# Side-chain changes in a nanobody against CheW

The target was the chemotaxis protein CheW from Salinarchaeum, possibly a single domain of it: MGDPGGAGASGIDVLPLHVGEGTYAVKLDRVATVLRTGVLDDVEHGTVIDLAEHTIEIAAAATLLGERSTEESAVVVFHGKGTNGHVPGWLVTDVGDPTAIEEVKPTVGSIRHVRGKVLLDDESVVLVDPIRIHRQ

The starting binder was a nanobody (VHH): QVQLQESGGGLVQAGGSLRLSCAASGSISTFDQATWYRQAPGKQREWVATMFSLGSKLYASSVEGRFTLSRDNAKNTVYLQMNSLKPEDTAVYYCNLKKGDSSYWGQGTQVTVSS

The two are predicted to dock like this:
């Protein structure tokens, strides 16, 4: 028994991330939670917060991805842990609607921590590995 | 293996409300995500809403403000409260639970919204 909409296909849902003027994607199954404006006042790159039973290390995605910072409206918290056992949380400008993806196109060369490119609403965007990026 | 059964669908007039239930045969407190999808005849599956393991919720733009996710761990059930229903909400609604690489689906419940 599998996915009723296409269990044998790619079956990848991604969460679009808006970071400054850029758009990126992460696999939805890597997302532990998304927190909205008003919940995390006074957080910035480098902030460490406690949420439930987890310690979250906040990073500005714009800083990590080399984008120009804009007003962030969300923190995306990922499954996984950094060196100190903290859970990564990314400040982003906004998140888009999760989207099912049929194909991940590989990239060539030394583009670090990129899993490939995906097509979102006719736009090719980079699918990133947030844990590896966060640890760098 | 966890089995899921959706219920609560039916025929309702536009503006009405329905509450969908997704009952699991095992504990739901350990799943990473609980998601509702919908699929109208001849269309691709559409993501509707996800409840994450830490309790936050994300909704499709088309349903935000009208639909609400909740869960009852004691009953091993996830709910989707659907208010202010529109004809475009007509679809079969599917519940999905994910834990690690495992993904569990129900068989779906039909929602029909008449104008």
């Amino acid at each position: 028994m599998g996915d009723p909409g296409g269990a044998g296909a790619s079956g990848i849902d991604v969460l679009p991330l808006h970071v400054g003027e850029g758009t990126y994607a992460v696999k939805l199954d890597r997302v532990a939670t998304v927190l909205r404006t008003g919940v995390l006042d006074d957080v910035e790159h480098g902030t460490v917060i406690d949420l439930a039973e987890h310690t979250i290390e906040i990073a500005a995605a714009a800083t990590l991805l080399g984008e120009r910072s804009t007003e962030e409206s969300a923190v995306v918290v990922f499954h996984g842990k950094g060196t100190n056992g903290h859970v990564p949380g990314w400040l982003v400008t906004d998140v888009g609607d999760p989207t099912a993806i049929e194909e991940v196109k590989p990239t060539v060369g030394s583009i670090r921590h990129v899993r490939g490119k995906v097509l979102l609403d006719d736009e090719s965007v980079v699918l990133v590995d947030p844990i590896r990026i966060h640890r760098q | 293996q966890v089995q899921l059964q959706e219920s609560g669908g039916g025929l309702v007039q536009a503006g009405g409300s329905l509450r969908l239930s997704c009952a699991a045969s095992g504990s739901i407190s350990t799943f990473d995500q609980a998601t509702w999808y919908r699929q109208a005849p001849g269309k691709q599956r559409e993501w509707v809403a996800t409840m994450f393991s830490l309790g936050s919720k994300l909704y499709a733009s088309s349903v935000e403000g009208r639909f609400t996710l909740s869960r009852d761990n004691a009953k091993n059930t996830v709910y989707l409260q659907m208010n202010s229903l529109k004809p475009e909400d007509t679809a079969v609604y599917y519940c999905n639970l994910k834990k690690g690489d495992s993904s569990y689906w129900g068989q779906g419940t039909q929602v029909t919204v008449s104008s």

Every structure and every effect on binding described here was computed, not measured. Numbering runs sequentially along each chain and follows no antibody convention.

The site centred on the target's Leu28 and its Val31–Ala32–Thr33–Val34 stretch, most of which forms a strand. From the binder's CDR2, Phe52 lay against all of these residues, with Leu54 and Ser56 also meeting the strand. From CDR1, Asp32 touched target His79, and Gln33 hydrogen-bonded to the backbone of target Leu28 and Val31.

The binder's framework took part as well. Trp47 rested on target Asp97 and Pro98, Tyr94 and Trp105 met target Pro4, and Arg45 formed salt bridges with target Asp3 and Asp13. Binder Tyr37 and Ser61 hydrogen-bonded to target Asp13 and Asp97, respectively.

## 1. Phe52Ile

Phe52Ile gave a much lower predicted affinity than the starting design. The phenyl ring had covered target Leu28 and Val31 through Val34, whereas the isoleucine design could not be placed reliably on the target. Isoleucine is also hydrophobic, so the ring's breadth or flatness probably mattered. The starting design remained the incumbent.

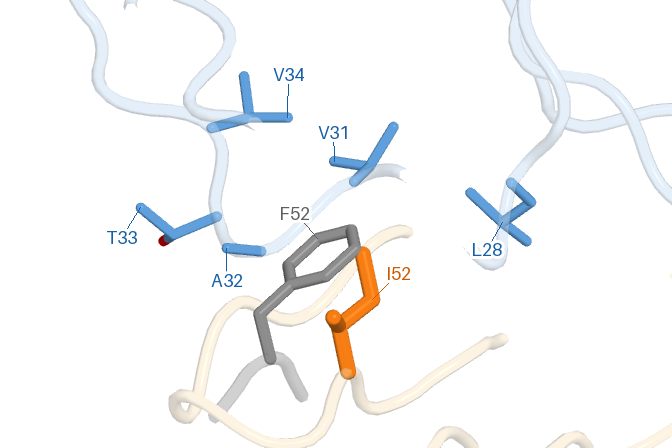
Phe52Ile beside target Leu28 and Val31 through Val34, with the old side chain in gray, the new one in orange and target residues in blue. Throughout, dashed lines are the polar contacts of just the one model drawn; only those that persist from model to model count as bonds in the text.

## 2. Phe52Pro

The calculation strongly disfavored Phe52Pro, and the change was dropped. No dependable bound arrangement emerged. Proline offers far less surface than phenylalanine to lay across the target strand, and it restricts the backbone, which may have distorted CDR2.

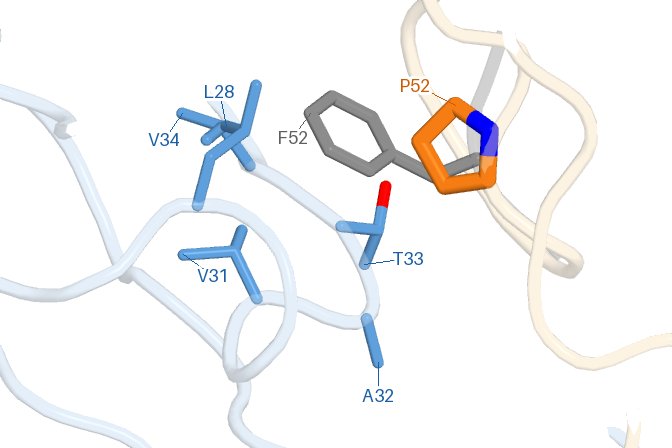
Phe52Pro with target Leu28, Val31, Ala32, Thr33 and Val34.

## 3. Asp32Leu

Asp32Leu was predicted to bind better and became the incumbent. Both the old and new CDR1 side chains leaned on target His79, but leucine could presumably do so without the cost of partly burying a charge. The new contacts appeared in CDR2: binder Ser53 and Leu54 formed backbone-to-backbone hydrogen bonds with target Ala32, and Leu54 also settled against that alanine. The change may thus have helped the neighboring loop seat on the strand.

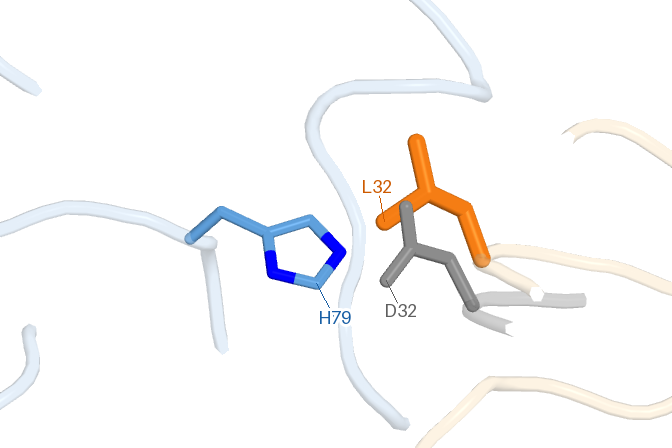
Asp32Leu next to target His79.

## 4. Leu54Asn

With Leu54Asn, predicted affinity was far lower, and the incumbent stood. The CDR2 leucine had touched target Ala32, Thr33 and His54 while bonding to Ala32 through its backbone. The asparagine design had no trustworthy placement. Since asparagine could in principle make the same backbone bond, the loss of nonpolar surface was the likelier cause.

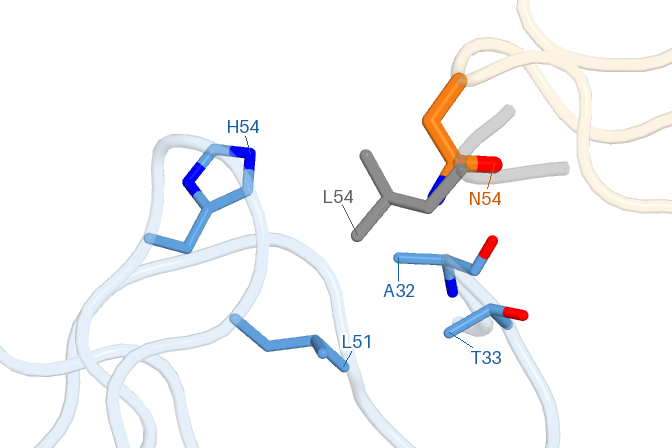
Leu54Asn among target Ala32, Thr33, Leu51 and His54.

## 5. Ser56Gly

Ser56Gly was favored by the calculation and joined Asp32Leu in the incumbent. The CDR2 serine had hydrogen-bonded to target Thr33 and the backbone of Val34, while glycine held Thr33 through its own backbone. Binder Leu54 now reached target Leu51, and the bonds from binder Ser61 to target Asp97, present at the start, reappeared. Glycine's small size and flexibility may have improved the loop's fit enough to outweigh losing the hydroxyl.

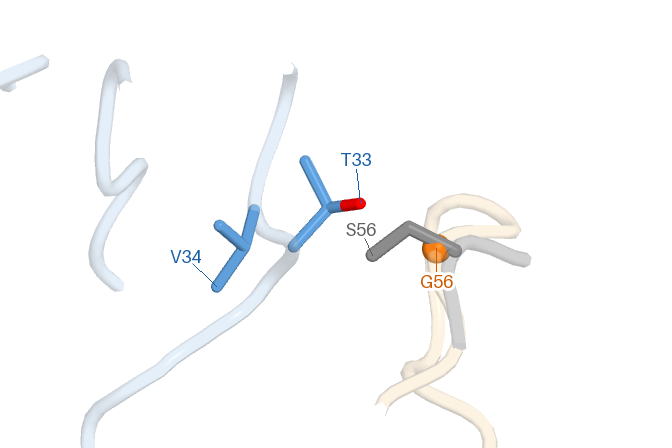
Ser56Gly alongside target Thr33 and Val34.

## 6. Leu58Ser

Leu58Ser was predicted to bind worse and was not kept. At the end of CDR2, leucine had rested on target Val34 and Pro98, whereas serine made no lasting contact. A new hydrogen bond from binder Ser53 to target His79 apparently did not compensate for uncovering this nonpolar patch.

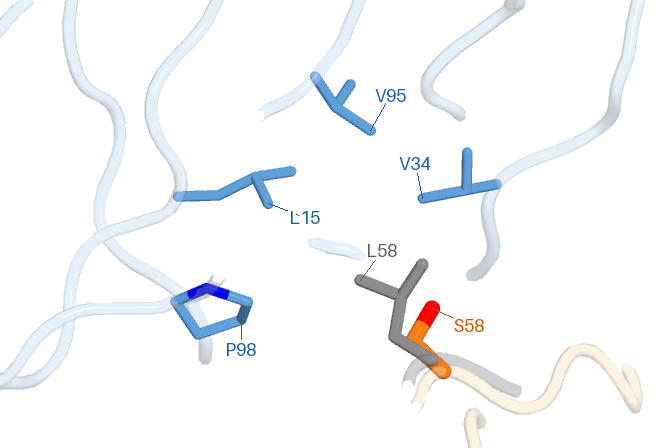
Leu58Ser with target Leu15, Val34, Val95 and Pro98.

## 7. Ser53Asp + Gly56Ala

Ser53Asp + Gly56Ala lowered predicted affinity sharply, so neither change was carried forward. Both CDR2 positions kept their backbone bonds, to target Ala32 and Thr33 respectively. Asp53 added contact with target His79 and Ala56 with target Val34, while binder Ser61 lost its bonds to target Asp97.

These contacts did not readily explain so large a drop. A carboxylate near His79 may have been costly, echoing design 3, or the methyl group may have strained the loop. The pair could not be separated.

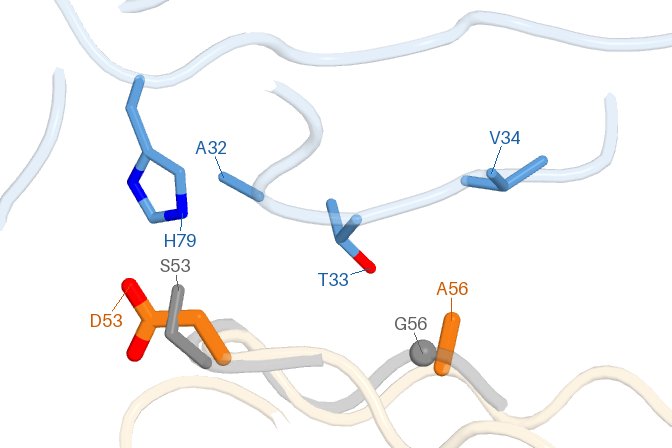
Ser53Asp + Gly56Ala with target Ala32, Thr33, Val34 and His79.

## 8. Phe52Lys + Leu54Thr

Phe52Lys + Leu54Thr was heavily disfavored, leaving the incumbent in place. Two hydrophobic side chains that had covered the target strand became a charged one and a small polar one, and the complex could no longer be modelled with confidence. Both positions had already proved sensitive alone, so either change might have sufficed.

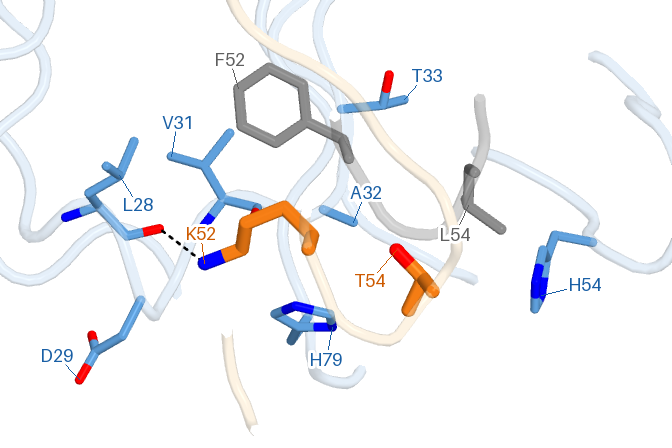
Phe52Lys + Leu54Thr with target Leu28, Asp29, Val31, Ala32, Thr33, His54 and His79.

## 9. Gln33Leu + Ala34Val

Predicted affinity was higher with Gln33Leu + Ala34Val, and both CDR1 changes entered the incumbent. Glutamine had touched target Leu28 and bonded to the backbone of Leu28 and Val31. Leucine gave up those bonds and lay against target Leu28 and Asp29. Binder position 34 had no persistent target contact before or after.

Elsewhere, binder Leu54 left target Leu51, and binder Ser61 released target Asp97, suggesting that neither contact was essential. Better nonpolar packing at 33 or internal support from valine at 34 could explain the gain, but neither was tested alone.

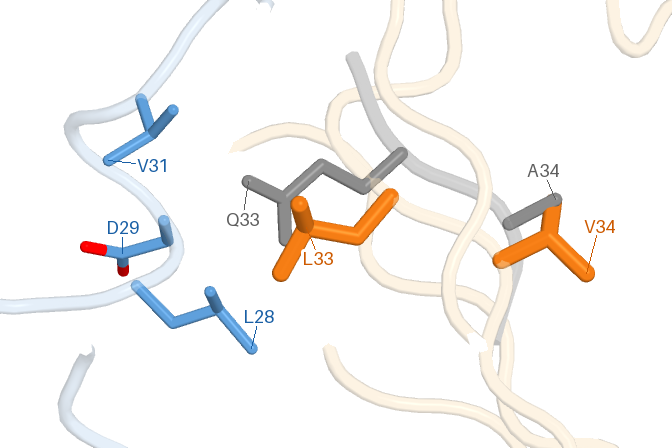
Gln33Leu + Ala34Val near target Leu28, Asp29 and Val31.

## 10. Phe52Val + Leu54His

Phe52Val + Leu54His was predicted to bind much worse and was set aside. It yielded no reliable complex from which to read new contacts. Valine was probably too short to replace the ring over target Leu28 and the strand, and histidine may have fitted poorly where leucine had met target Ala32, Thr33 and His54. Their individual shares remained unknown.

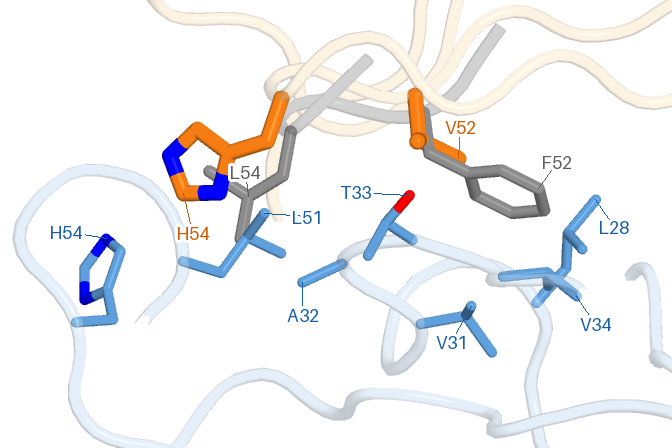
Phe52Val + Leu54His laid onto the incumbent's pose, with target Leu28, Val31 through Val34, Leu51 and His54.

## 11. Leu58Glu

Leu58Glu had far lower predicted affinity than the incumbent, which was retained. Leucine had been touching target Pro98, while glutamate met target Val34 and formed a salt bridge with target Arg36. That ion pair presumably could not repay the cost of drawing a charge out of water beside nonpolar residues. Together with the serine result, this suggested a preference for a hydrophobic residue at binder position 58.

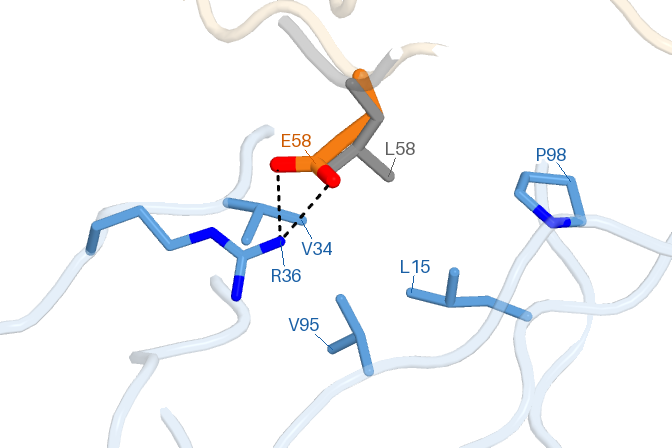
Leu58Glu with target Leu15, Val34, Arg36, Val95 and Pro98.

## 12. Leu33Tyr + Ser53Gln

The calculation favored Leu33Tyr + Ser53Gln, making it the incumbent. Tyrosine preserved leucine's contacts with target Leu28 and Asp29 and added a hydrogen bond to target Asp13, which lost its bond to binder Tyr37. Gln53 leaned on target His79 and lacked the backbone bond that serine had made to target Ala32. Binder Leu32 also gained contact with target Asp29, and binder Leu58 with target Val95.

A ring for packing, tipped with a hydroxyl, plausibly suited this mix of nonpolar and acidic residues, although the comparison could not divide the credit between the two changes.

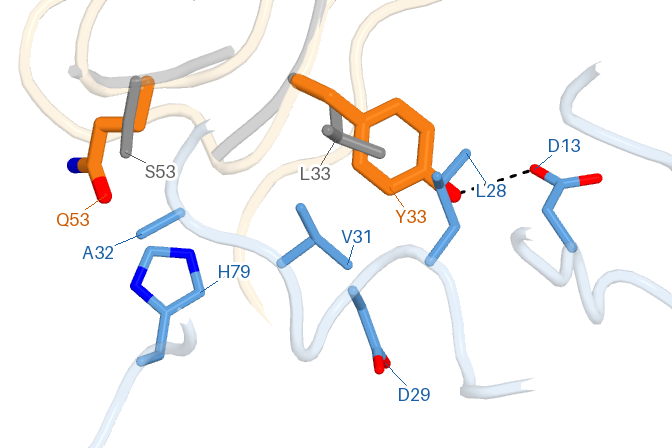
Leu33Tyr + Ser53Gln with target Asp13, Leu28, Asp29, Val31, Ala32 and His79.

## 13. Tyr33Gln

Tyr33Gln, a return to the starting residue, was predicted to bind far worse, so tyrosine stayed. Glutamine still touched target Leu28 and recovered its bonds to the backbone of Leu28 and Val31, but it reached neither target Asp13 nor Asp29. Binder Tyr37 regained target Asp13 and binder Leu54 regained target Leu51, while binder Leu32 and Leu58 lost their newly acquired contacts.

This single change isolated tyrosine's advantage over glutamine in this background. Broader packing and the direct bond to Asp13 seemed to be worth more than bonds to the target's backbone.

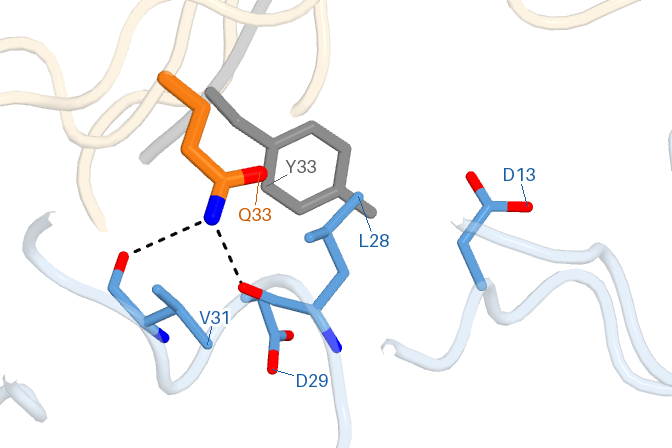
Tyr33Gln beside target Asp13, Leu28, Asp29 and Val31.

## 14. Phe52Gln

Phe52Gln was strongly disfavored by the calculation and was discarded. Glutamine touched only target Ala32 and Thr33, losing the ring's contacts with the hydrophobic Leu28, Val31 and Val34. The nanobody shifted on the target, and its Leu54 lost the backbone bond to Ala32. Binder Leu32 and Leu58 parted from target Asp29 and Val95. As with the other replacements here, the result suggested that the ring anchored the surrounding interface.

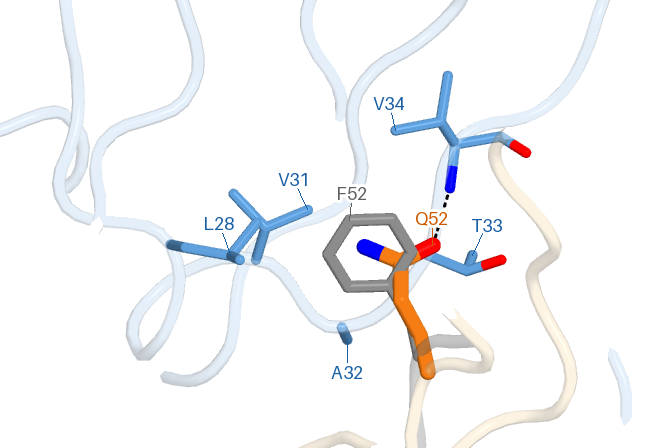
Phe52Gln with target Leu28 and Val31 through Val34.

## 15. Gly55Arg

Gly55Arg left predicted affinity essentially unchanged, and the incumbent kept its glycine. Both residues only grazed target Thr33 from CDR2. The arginine probably pointed toward solvent, where its bulk and charge made little difference.

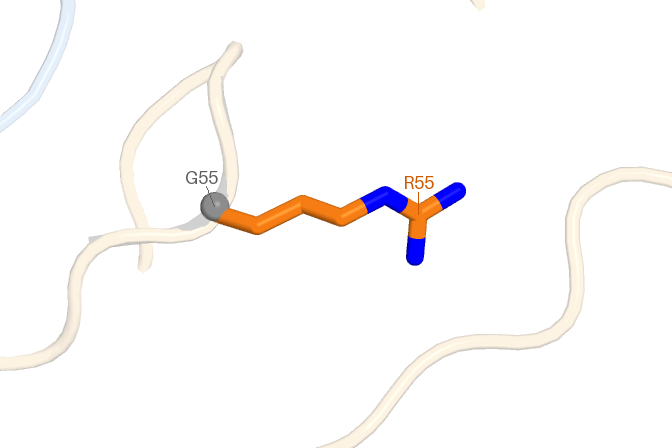
Gly55Arg, with no target residue near enough to be drawn.

## The final design

The best design was number 12, which carried Asp32Leu + Gln33Tyr + Ala34Val + Ser53Gln + Ser56Gly relative to the start. Its predicted affinity was far higher than the starting design's, and its interface was modelled with confidence.

Its sequence was: QVQLQESGGGLVQAGGSLRLSCAASGSISTFLYVTWYRQAPGKQREWVATMFQLGGKLYASSVEGRFTLSRDNAKNTVYLQMNSLKPEDTAVYYCNLKKGDSSYWGQGTQVTVSS

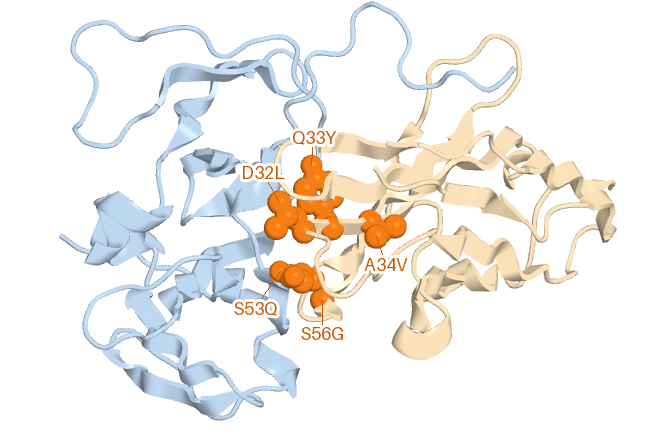
The whole final complex, with the target in pale blue, the binder in pale orange and the side chains that differ from the start as orange spheres.

## What this target wants from a binder

The predictions favored hydrophobic cover from CDR2 around the target's Ala32–Val34 strand. That meant the aromatic ring of binder Phe52 across the strand and target Leu28, binder Leu54 against target Ala32, Thr33 and His54, and binder Leu58 on target Val34, Val95 and Pro98. Glycine was preferred at binder position 56, where the backbone supplied the hydrogen bond, while position 55 tolerated arginine without benefit.

In CDR1, the predictions favored leucine over aspartate at 32, beside target His79, and tyrosine at 33, where it could both pack on target Leu28 and bond to target Asp13. Binder Val34 and Gln53 arrived only in pairs of changes, so their own value remained uncertain. Framework Trp47, Tyr94 and Trp105 still rested on the target's prolines but were never varied.

The calculations argued against replacing binder Phe52, even with a smaller hydrophobic residue, and against polar side chains at 54 or 58, even when a salt bridge resulted. More tentatively, they also disfavored acidic binder residues next to target His79.